Engineer: The target is an HTH tetR-type domain-containing protein from Flammeovirga, possibly a single domain of it: MRPQKINDEELIKSIFQSIRSKGFDGVSIRDLEKCSGLKKASLYHRFPNGKIEMTQKVMAFVADWVSQNILSFLKDQNLDIETRLDKALENISLFYNNGEYTCLFKALSLENSYSIFDKELEKGMTNWIGAWEQFGIDKGLDPILAKENAVKVMIQIQGALTVSKVMKKNEVFTQTLKNIAQLYQL

The starting design is a 64-residue minibinder: MSKAEVKTQEDMYEYLDEMIRDFREMIAEARAEGDLKFAEELEESFESFLSLLKRDFPEYMASQ

Predicted starting complex, target first:
């Protein structure tokens, strides 16, 4: 509405980067004005429920992107197992900027954000683990091992993002993606 | 509630207080500038926010 210089997708992406960097409690309305180029009144007009609504829209956007660009490849019946993994890992690397970005699971799992967004976070993690579990089953793993490996993948990705950021060494993340292939003997 | 949980709730309630003040200030400013259509749009947004507070933050609303 006022002003309409930025479309909804572009706006959600800019808000995503702020939340990813500072967390729900750490991001301010001034931060959101800077990243969006919109005044506070315009932000509240577009998002009447404020930071909570903006965060919910960011989570929905991210969940959709992850489903289409990562999880779909793990489950794609038209691709062989090696190609599914290669495409998923490539897009995981792109999504996290080769390990430089903070994961929303970490950014939103503390303090106020967890109590507000716990169901969305749980659904997101369930979808990630479910896709890796199905990938393992399609690879030929027994169901118990497929589930165990799916959980290990998510633990390794989350841990690698933290270790890479703290150590300022992106190769921790890139080596972790290679280690994930080894969980599936690829 | 632990001390950390009390502090976290206080920070959330301060945020909610700030949003209410911001809506009231923005609506008043739009009216003072003669932008009555925008003021009405902000009032609709404020009503939506208050509905969320009644649904999701009933303890906060009870303390108001």
């Amino acid at each position: 509405m006022r002003p309409q210089k930025i479309n909804d997708e572009e706006l959600i992406k800019s808000i995503f980067q702020s939340i990813r960097s500072k967390g729900f409690d750490g991001v301010s309305i001034r931060d959101l004005e800077k990243c969006s180029g919109l005044k506070k009144a315009s932000l509240y007009h577009r998002f009447p429920n404020g930071k909570i609504e903006m965060t919910q829209k960011v989570m929905a956007f991210v969940a959709d992107w992850v489903s289409q660009n990562i999880l779909s490849f793990l489950k794609d019946q038209n691709l062989d197992i090696e190609t599914r993994l290669d495409k998923a890992l490539e897009n995981i690397s792109l999504f996290y900027n080769n390990g430089e970005y903070t994961c929303l699971f970490k950014a939103l799992s503390l303090e106020n954000s967890y109590s507000i967004f716990d169901k969305e976070l749980e659904k997101g993690m369930t979808n990630w683990i479910g896709a890796w579990e199905q990938f393992g089953i399609d690879k030929g793993l027994d169901p118990i091992l497929a589930k165990e490996n799916a959980v290990k993948v998510m633990i390794q990705i989350q841990g690698a993002l933290t270790v890479s950021k703290v150590m300022k060494k992106n190769e921790v993340f890139t080596q972790t993606l290679k280690n994930i292939a080894q969980l599936y003997q690829l | 509630m632990s001390k950390a949980e009390v502090k976290t709730q206080e920070d959330m309630y301060e945020y909610l207080d700030e949003m209410i003040r911001d809506f009231r200030e923005m609506i008043a400013e739009a009216r003072a500038e003669g932008d009555l259509k925008f003021a009405e749009e902000l009032e609709e947004s404020f009503e939506s926010f208050l509905s969320l507070l009644k649904r999701d933050f009933p303890e906060y609303m009870a303390s108001q």

What does the site look like?

Analyst: The target's helices contribute F24, D25, K40, A41, S42, Y44, H45, K51, I52 and I116, and its loops add P48, N49, G50, N112 and Y114. All structures and binding effects here come from computation, not measurement.

Engineer: Does D11K make the binder stick better to the target?

Analyst: Yes, it improves predicted binding. The starting design has no reliable placement on the target, whereas this variant settles with K11, in the binder's first helix, just grazing target D25 and Y114. Replacing a negative charge near D25 plausibly removes a repulsion. D11K is kept in the parent sequence, the best design so far.

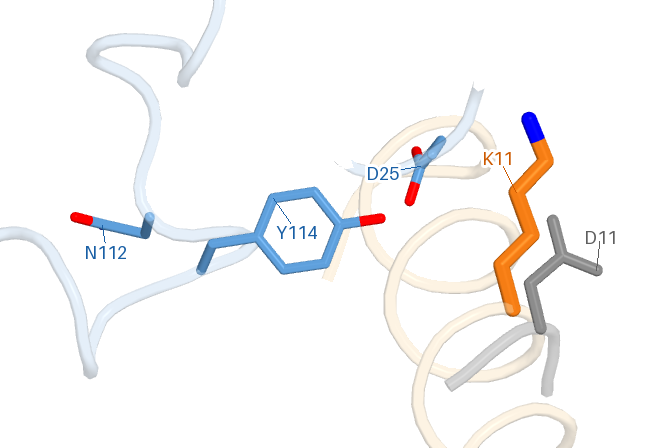
D11K near target D25, N112 and Y114, with the old side chain gray, the new one orange and target residues blue. The close-ups each come from a single predicted structure, whose polar contacts are dashed; the text counts only contacts that most of the models share.

Engineer: Does M12F with F57K represent an improvement?

Analyst: No, a large predicted regression. In the parent sequence, binder M12 rests against target F24 and Y114, and binder F57, in a loop, covers target I52 and I116. The variant has no dependable pose. Lysine seems a poor partner for two isoleucines, and a rigid ring may not fit where methionine does, but the effects are not separated.

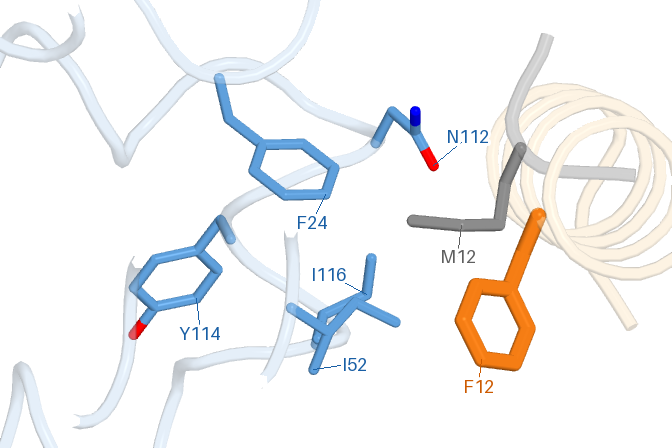
M12F with target F24, I52, N112, Y114 and I116.

Engineer: Is the K11L variant a weaker or stronger partner?

Analyst: Weaker, the prediction suggests. Binder K11 only brushes target D25 and Y114, yet with leucine the placement becomes uncertain again. Since leucine also lacks aspartate's charge, relief of repulsion is probably not the whole benefit of lysine. Its positive charge may help in itself.

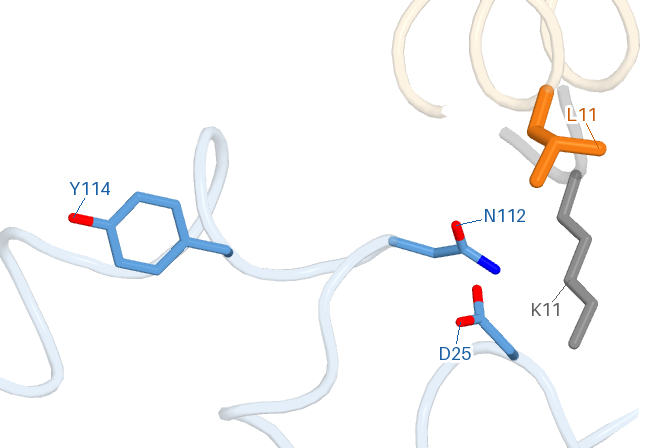
K11L with target D25, N112 and Y114.

Engineer: Tell me whether M12L with L42M leaves binding better or worse.

Analyst: Far worse, as modelled. Before the mutations, binder M12 meets target F24 and Y114, while binder L42, in the second helix, meets target H45. Afterwards no clear binding arrangement emerges. Both swaps preserve hydrophobicity, so side-chain shape may matter, though either could be responsible.

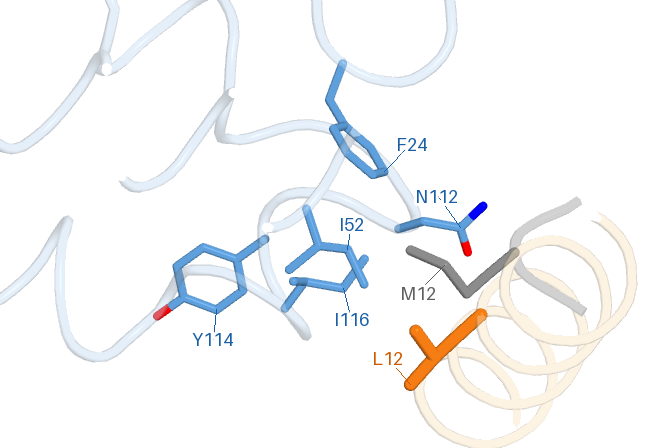
M12L with target F24, I52, N112, Y114 and I116.

Engineer: Is it correct to say that F57L outperforms the parent sequence?

Analyst: No, it is predicted to underperform by a wide margin. Binder F57 lies against target I52 and I116, and changing it alone is enough to leave the pose unsettled. Leucine is still greasy, so this patch probably needs the reach or broad face of the ring.

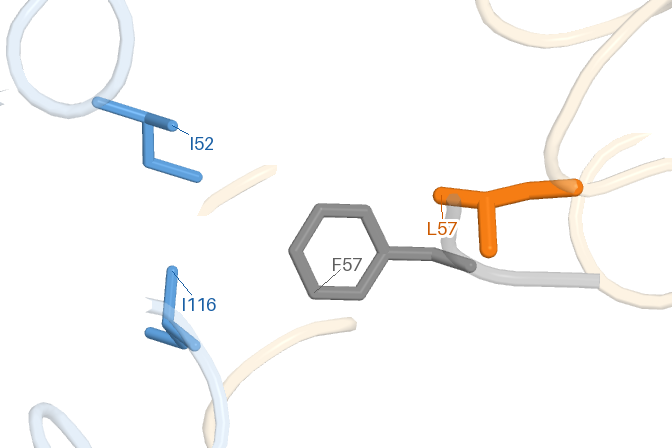
F57L with target I52 and I116.

Engineer: Do T8A and L52F together help the binder hold on?

Analyst: Yes, predicted binding improves greatly. In the first helix, binder A8 touches target Y114 as threonine does. In the second, binder L52 reaches only target N49, while phenylalanine also reaches target I52 and I116. Binder F49 gains contact with target P48, and binder E41 loses a hydrogen bond to target H45. Fuller coverage of the isoleucines is an attractive explanation, but neither mutation is tested alone. Both join D11K in the parent sequence.

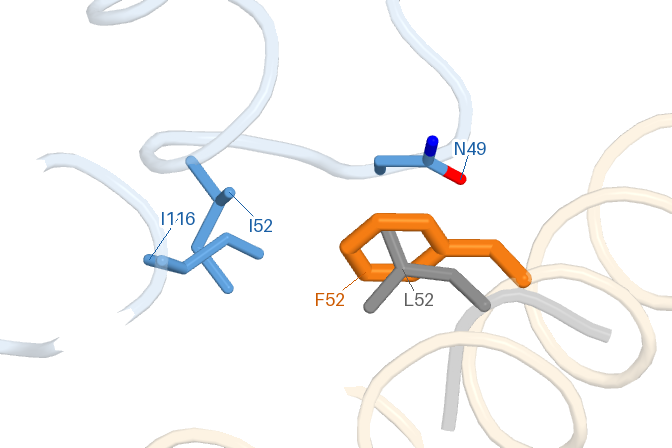
L52F with target N49, I52 and I116.

Engineer: Is V6K with M26S an improvement on that?

Analyst: No, computed binding is neither better nor worse. Binder position 6 makes no lasting target contact with either side chain. Further along the first helix, binder M26 spans target K40, A41 and Y44, and serine retains only A41. Binder F52 also loses target I116. Possibly in compensation, binder E41 hydrogen-bonds to target H45 and binder L42 meets target A41. Neither mutation is kept.

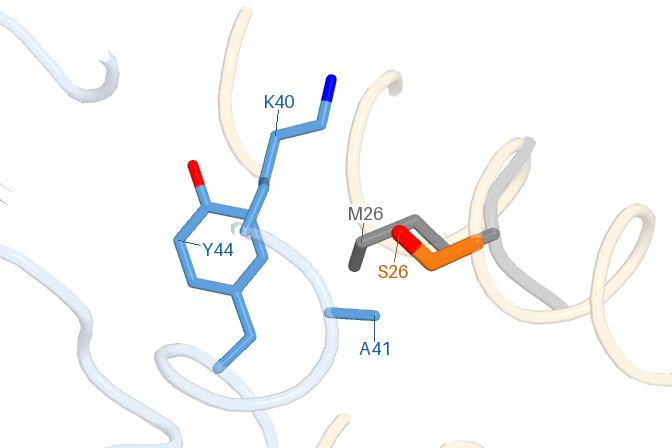
M26S with target K40, A41 and Y44.

Engineer: Does M26S alone make a weaker or stronger partner?

Analyst: Apparently neither, going by the prediction. Serine again gives up target K40 and Y44, while binder L42 picks up target A41 and binder E41 trades packing against target H45 for a hydrogen bond. The methionine's contacts seem dispensable, or replaceable by small adjustments nearby. The parent sequence stays as it is.

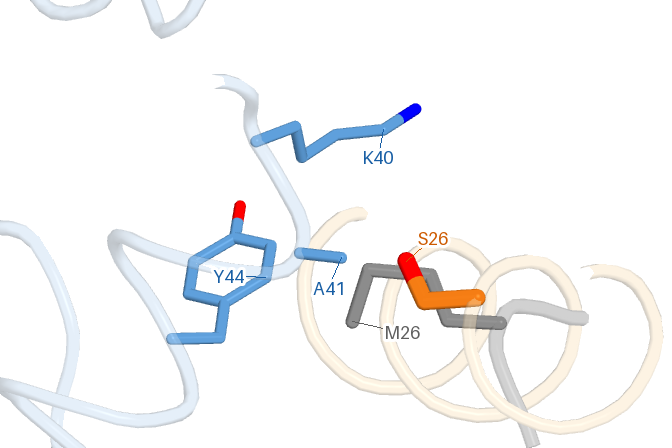
M26S beside target K40, A41 and Y44.

Engineer: Tell me whether V6K with F23H binds better or worse than the parent sequence.

Analyst: Neither; modelled binding looks about equal. Binder K6 finds no steady partner. In the first helix, binder H23 preserves phenylalanine's contacts with target Y44 and P48 and adds a hydrogen bond to the P48 backbone. Binder E41 again switches from packing to hydrogen bonding with target H45. The new bonds may only repay the cost of taking polar groups out of water. The pair is not carried forward.

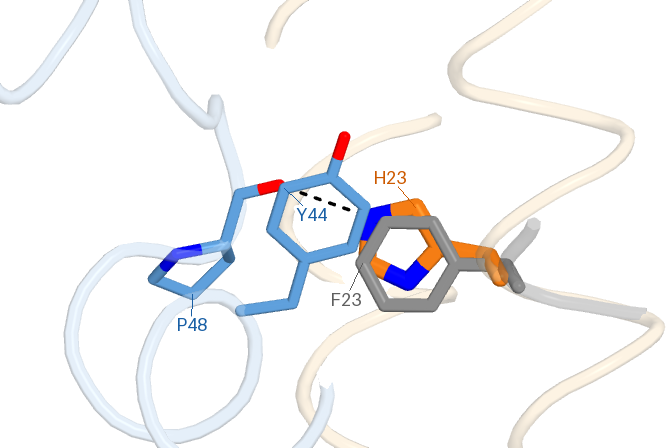
F23H with target Y44 and P48.

Engineer: Is it fair to say that Y15E outperforms the parent sequence?

Analyst: No, its predicted binding is far poorer. Binder Y15, in the first helix, lies against target K51 and I52 and hydrogen-bonds to the K51 backbone. Glutamate replaces all that with a salt bridge to K51. Binder A8 and M12 also lose target Y114, although M12 gains target N112. A charge pair apparently cannot substitute for the ring's packing and its hydroxyl's bond.

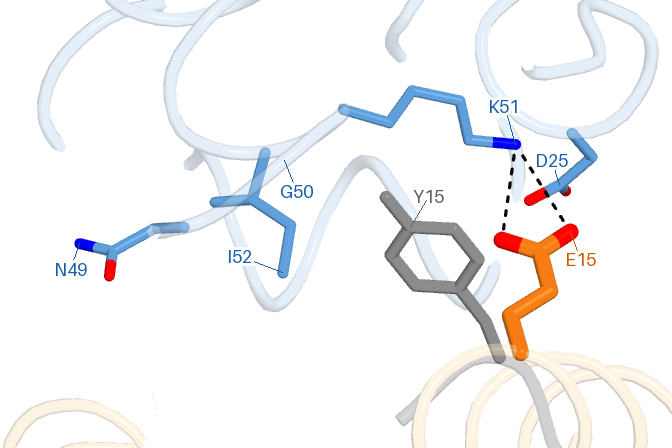
Y15E with target D25, N49, G50, K51 and I52.

Engineer: Does Y15E combined with M26S make the binder stick better than the parent sequence?

Analyst: No, it makes predicted binding worse. Binder E15 again has just the salt bridge to target K51, and binder S26 touches only target A41. Binder A8 loses target Y114, and binder F52 loses target I116. Meanwhile binder E25 forms a salt bridge with target K40, binder E41 hydrogen-bonds to target H45, and binder L42 meets target A41. Those gains may be why the drop is milder than with Y15E alone.

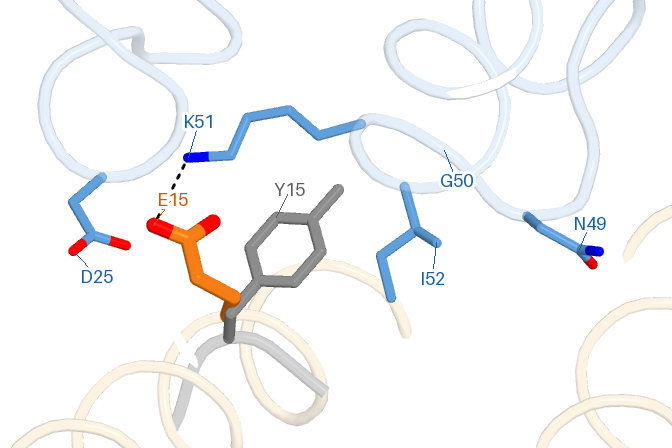
Y15E beside target D25, N49, G50, K51 and I52.

Engineer: Does F23H with S45A represent an improvement?

Analyst: No, expected binding is essentially unchanged. Binder H23 keeps target Y44 and P48 and adds its bond to the P48 backbone. In the second helix, binder A45 still touches P48 but lacks the hydroxyl through which serine bonds to the backbone of target H45. Binder E41 exchanges packing for a hydrogen bond to that histidine. The serine's bond looks nonessential in this setting, but neither mutation is adopted.

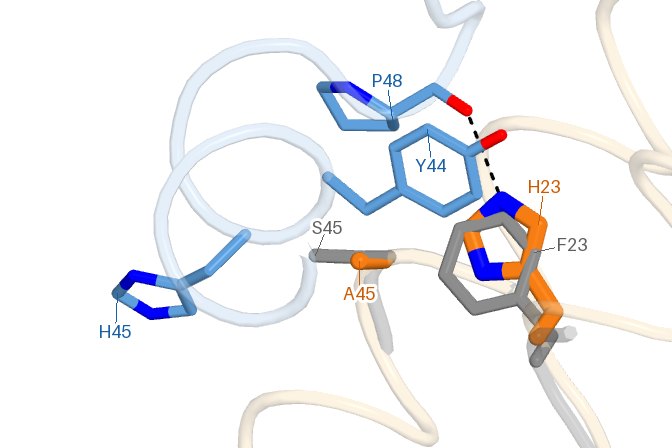
F23H and S45A with target Y44, H45 and P48.

Engineer: Is the variant with only F23H a weaker or stronger partner?

Analyst: Neither, as computed. Histidine again sits against target Y44 and P48 and bonds to the P48 backbone. Binder E41 makes the same switch at target H45, and binder F52 slips off target I116. Either ring seems to serve at binder position 23, so an added hydrogen bond need not mean a gain. The parent sequence retains F23.

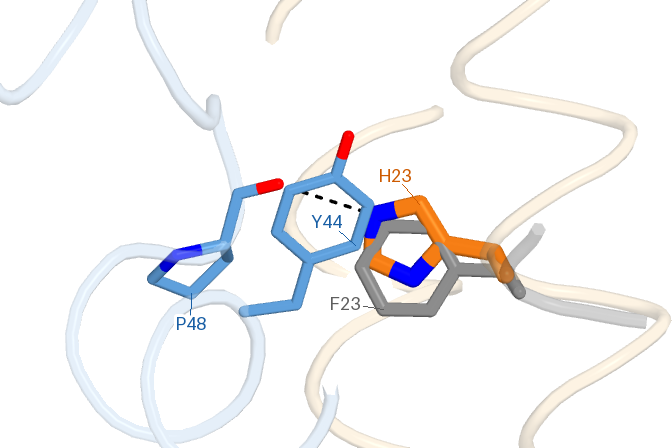
F23H beside target Y44 and P48.

Engineer: Tell me whether D22Y with F38W leaves binding better or worse.

Analyst: Much worse, by prediction. Binder D22, in the first helix, makes a salt bridge with target K40 and a hydrogen bond to target Y44. Tyrosine touches both but makes neither bond. In the second helix, binder W38 keeps phenylalanine's contacts with target A41 and H45 and extends to target R2. Binder M19 loses target N49, and binder E41 loses target H45. The missing polar bonds, the extra bulk or both could explain the result.

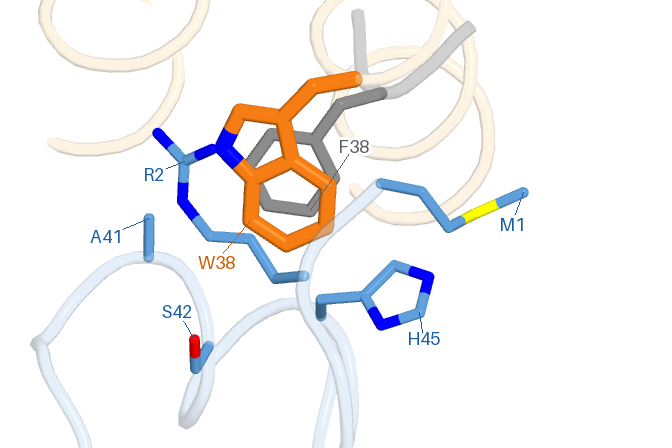
F38W with target M1, R2, A41, S42 and H45.

Engineer: Is it correct that K11Q with E41W outperforms the parent sequence?

Analyst: No, it falls far short in predicted binding. In the current parent sequence, binder K11 forms a salt bridge with target D25, which glutamine exchanges for a hydrogen bond to target N112. Binder E41 rests on target H45; tryptophan keeps that contact, adds a hydrogen bond there and reaches target A41, as does binder L42. However, binder F23 loses target P48 and binder F38 loses target H45. A cost for removing the charge would fit K11L, but tryptophan may also displace its neighbors.

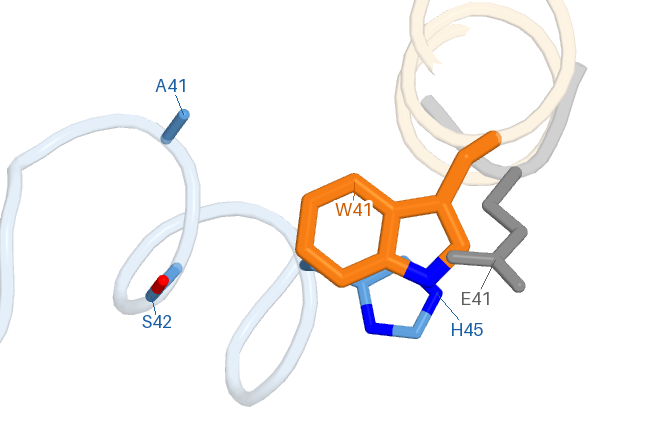
E41W with target A41, S42 and H45.

Engineer: Does V6K by itself make the binder stick better?

Analyst: No, predicted binding stays roughly where it is. Neither valine nor lysine at this early first-helix position holds a contact with the target, which probably explains the indifference. The mutation is not kept.

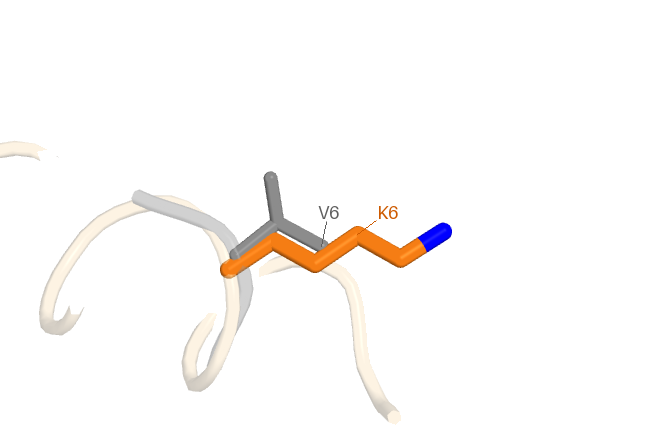
V6K, with no target residue near enough to be drawn.

Engineer: Which design is best overall?

Analyst: The one carrying T8A, D11K and L52F, which has a confidently modelled interface and is predicted to bind far better than the start: MSKAEVKAQEKMYEYLDEMIRDFREMIAEARAEGDLKFAEELEESFESFLSFLKRDFPEYMASQ

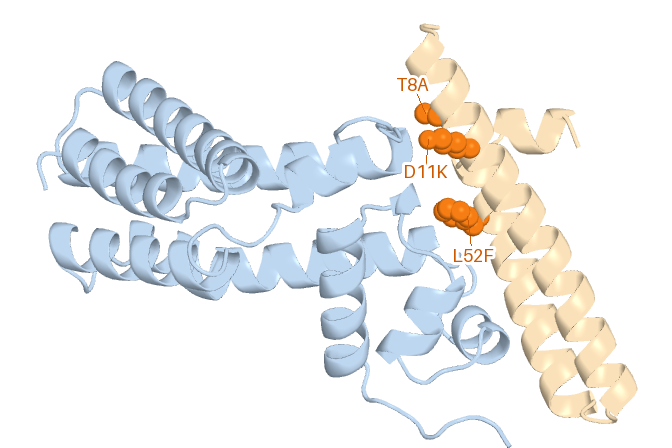
The whole final complex, with the target pale blue, the binder pale orange and side chains that differ from the start as orange spheres.

Engineer: What does this target want from a binder?

Analyst: The predictions favor aromatic coverage of target I52 and I116, supplied by binder F57 and probably F52, whose gain comes together with A8. They also favor lysine at binder position 11, facing target D25, and tyrosine at 15, packing against target K51 and I52 while bonding to the K51 backbone. With less certainty, because the evidence comes from paired mutations, they favor methionine at binder position 12 against target F24 and Y114, and aspartate at 22 against target K40 and Y44.

There is more freedom at binder positions 6, 23 and 26, where lysine, histidine and serine respectively leave predicted binding level, as does alanine at 45 alongside H23. The predictions argue against aspartate or leucine at 11, glutamate at 15 and losing the ring at 57. Tryptophan at binder position 38 or 41, near target H45, also calls for caution, though each appears only with another mutation that removes a salt bridge.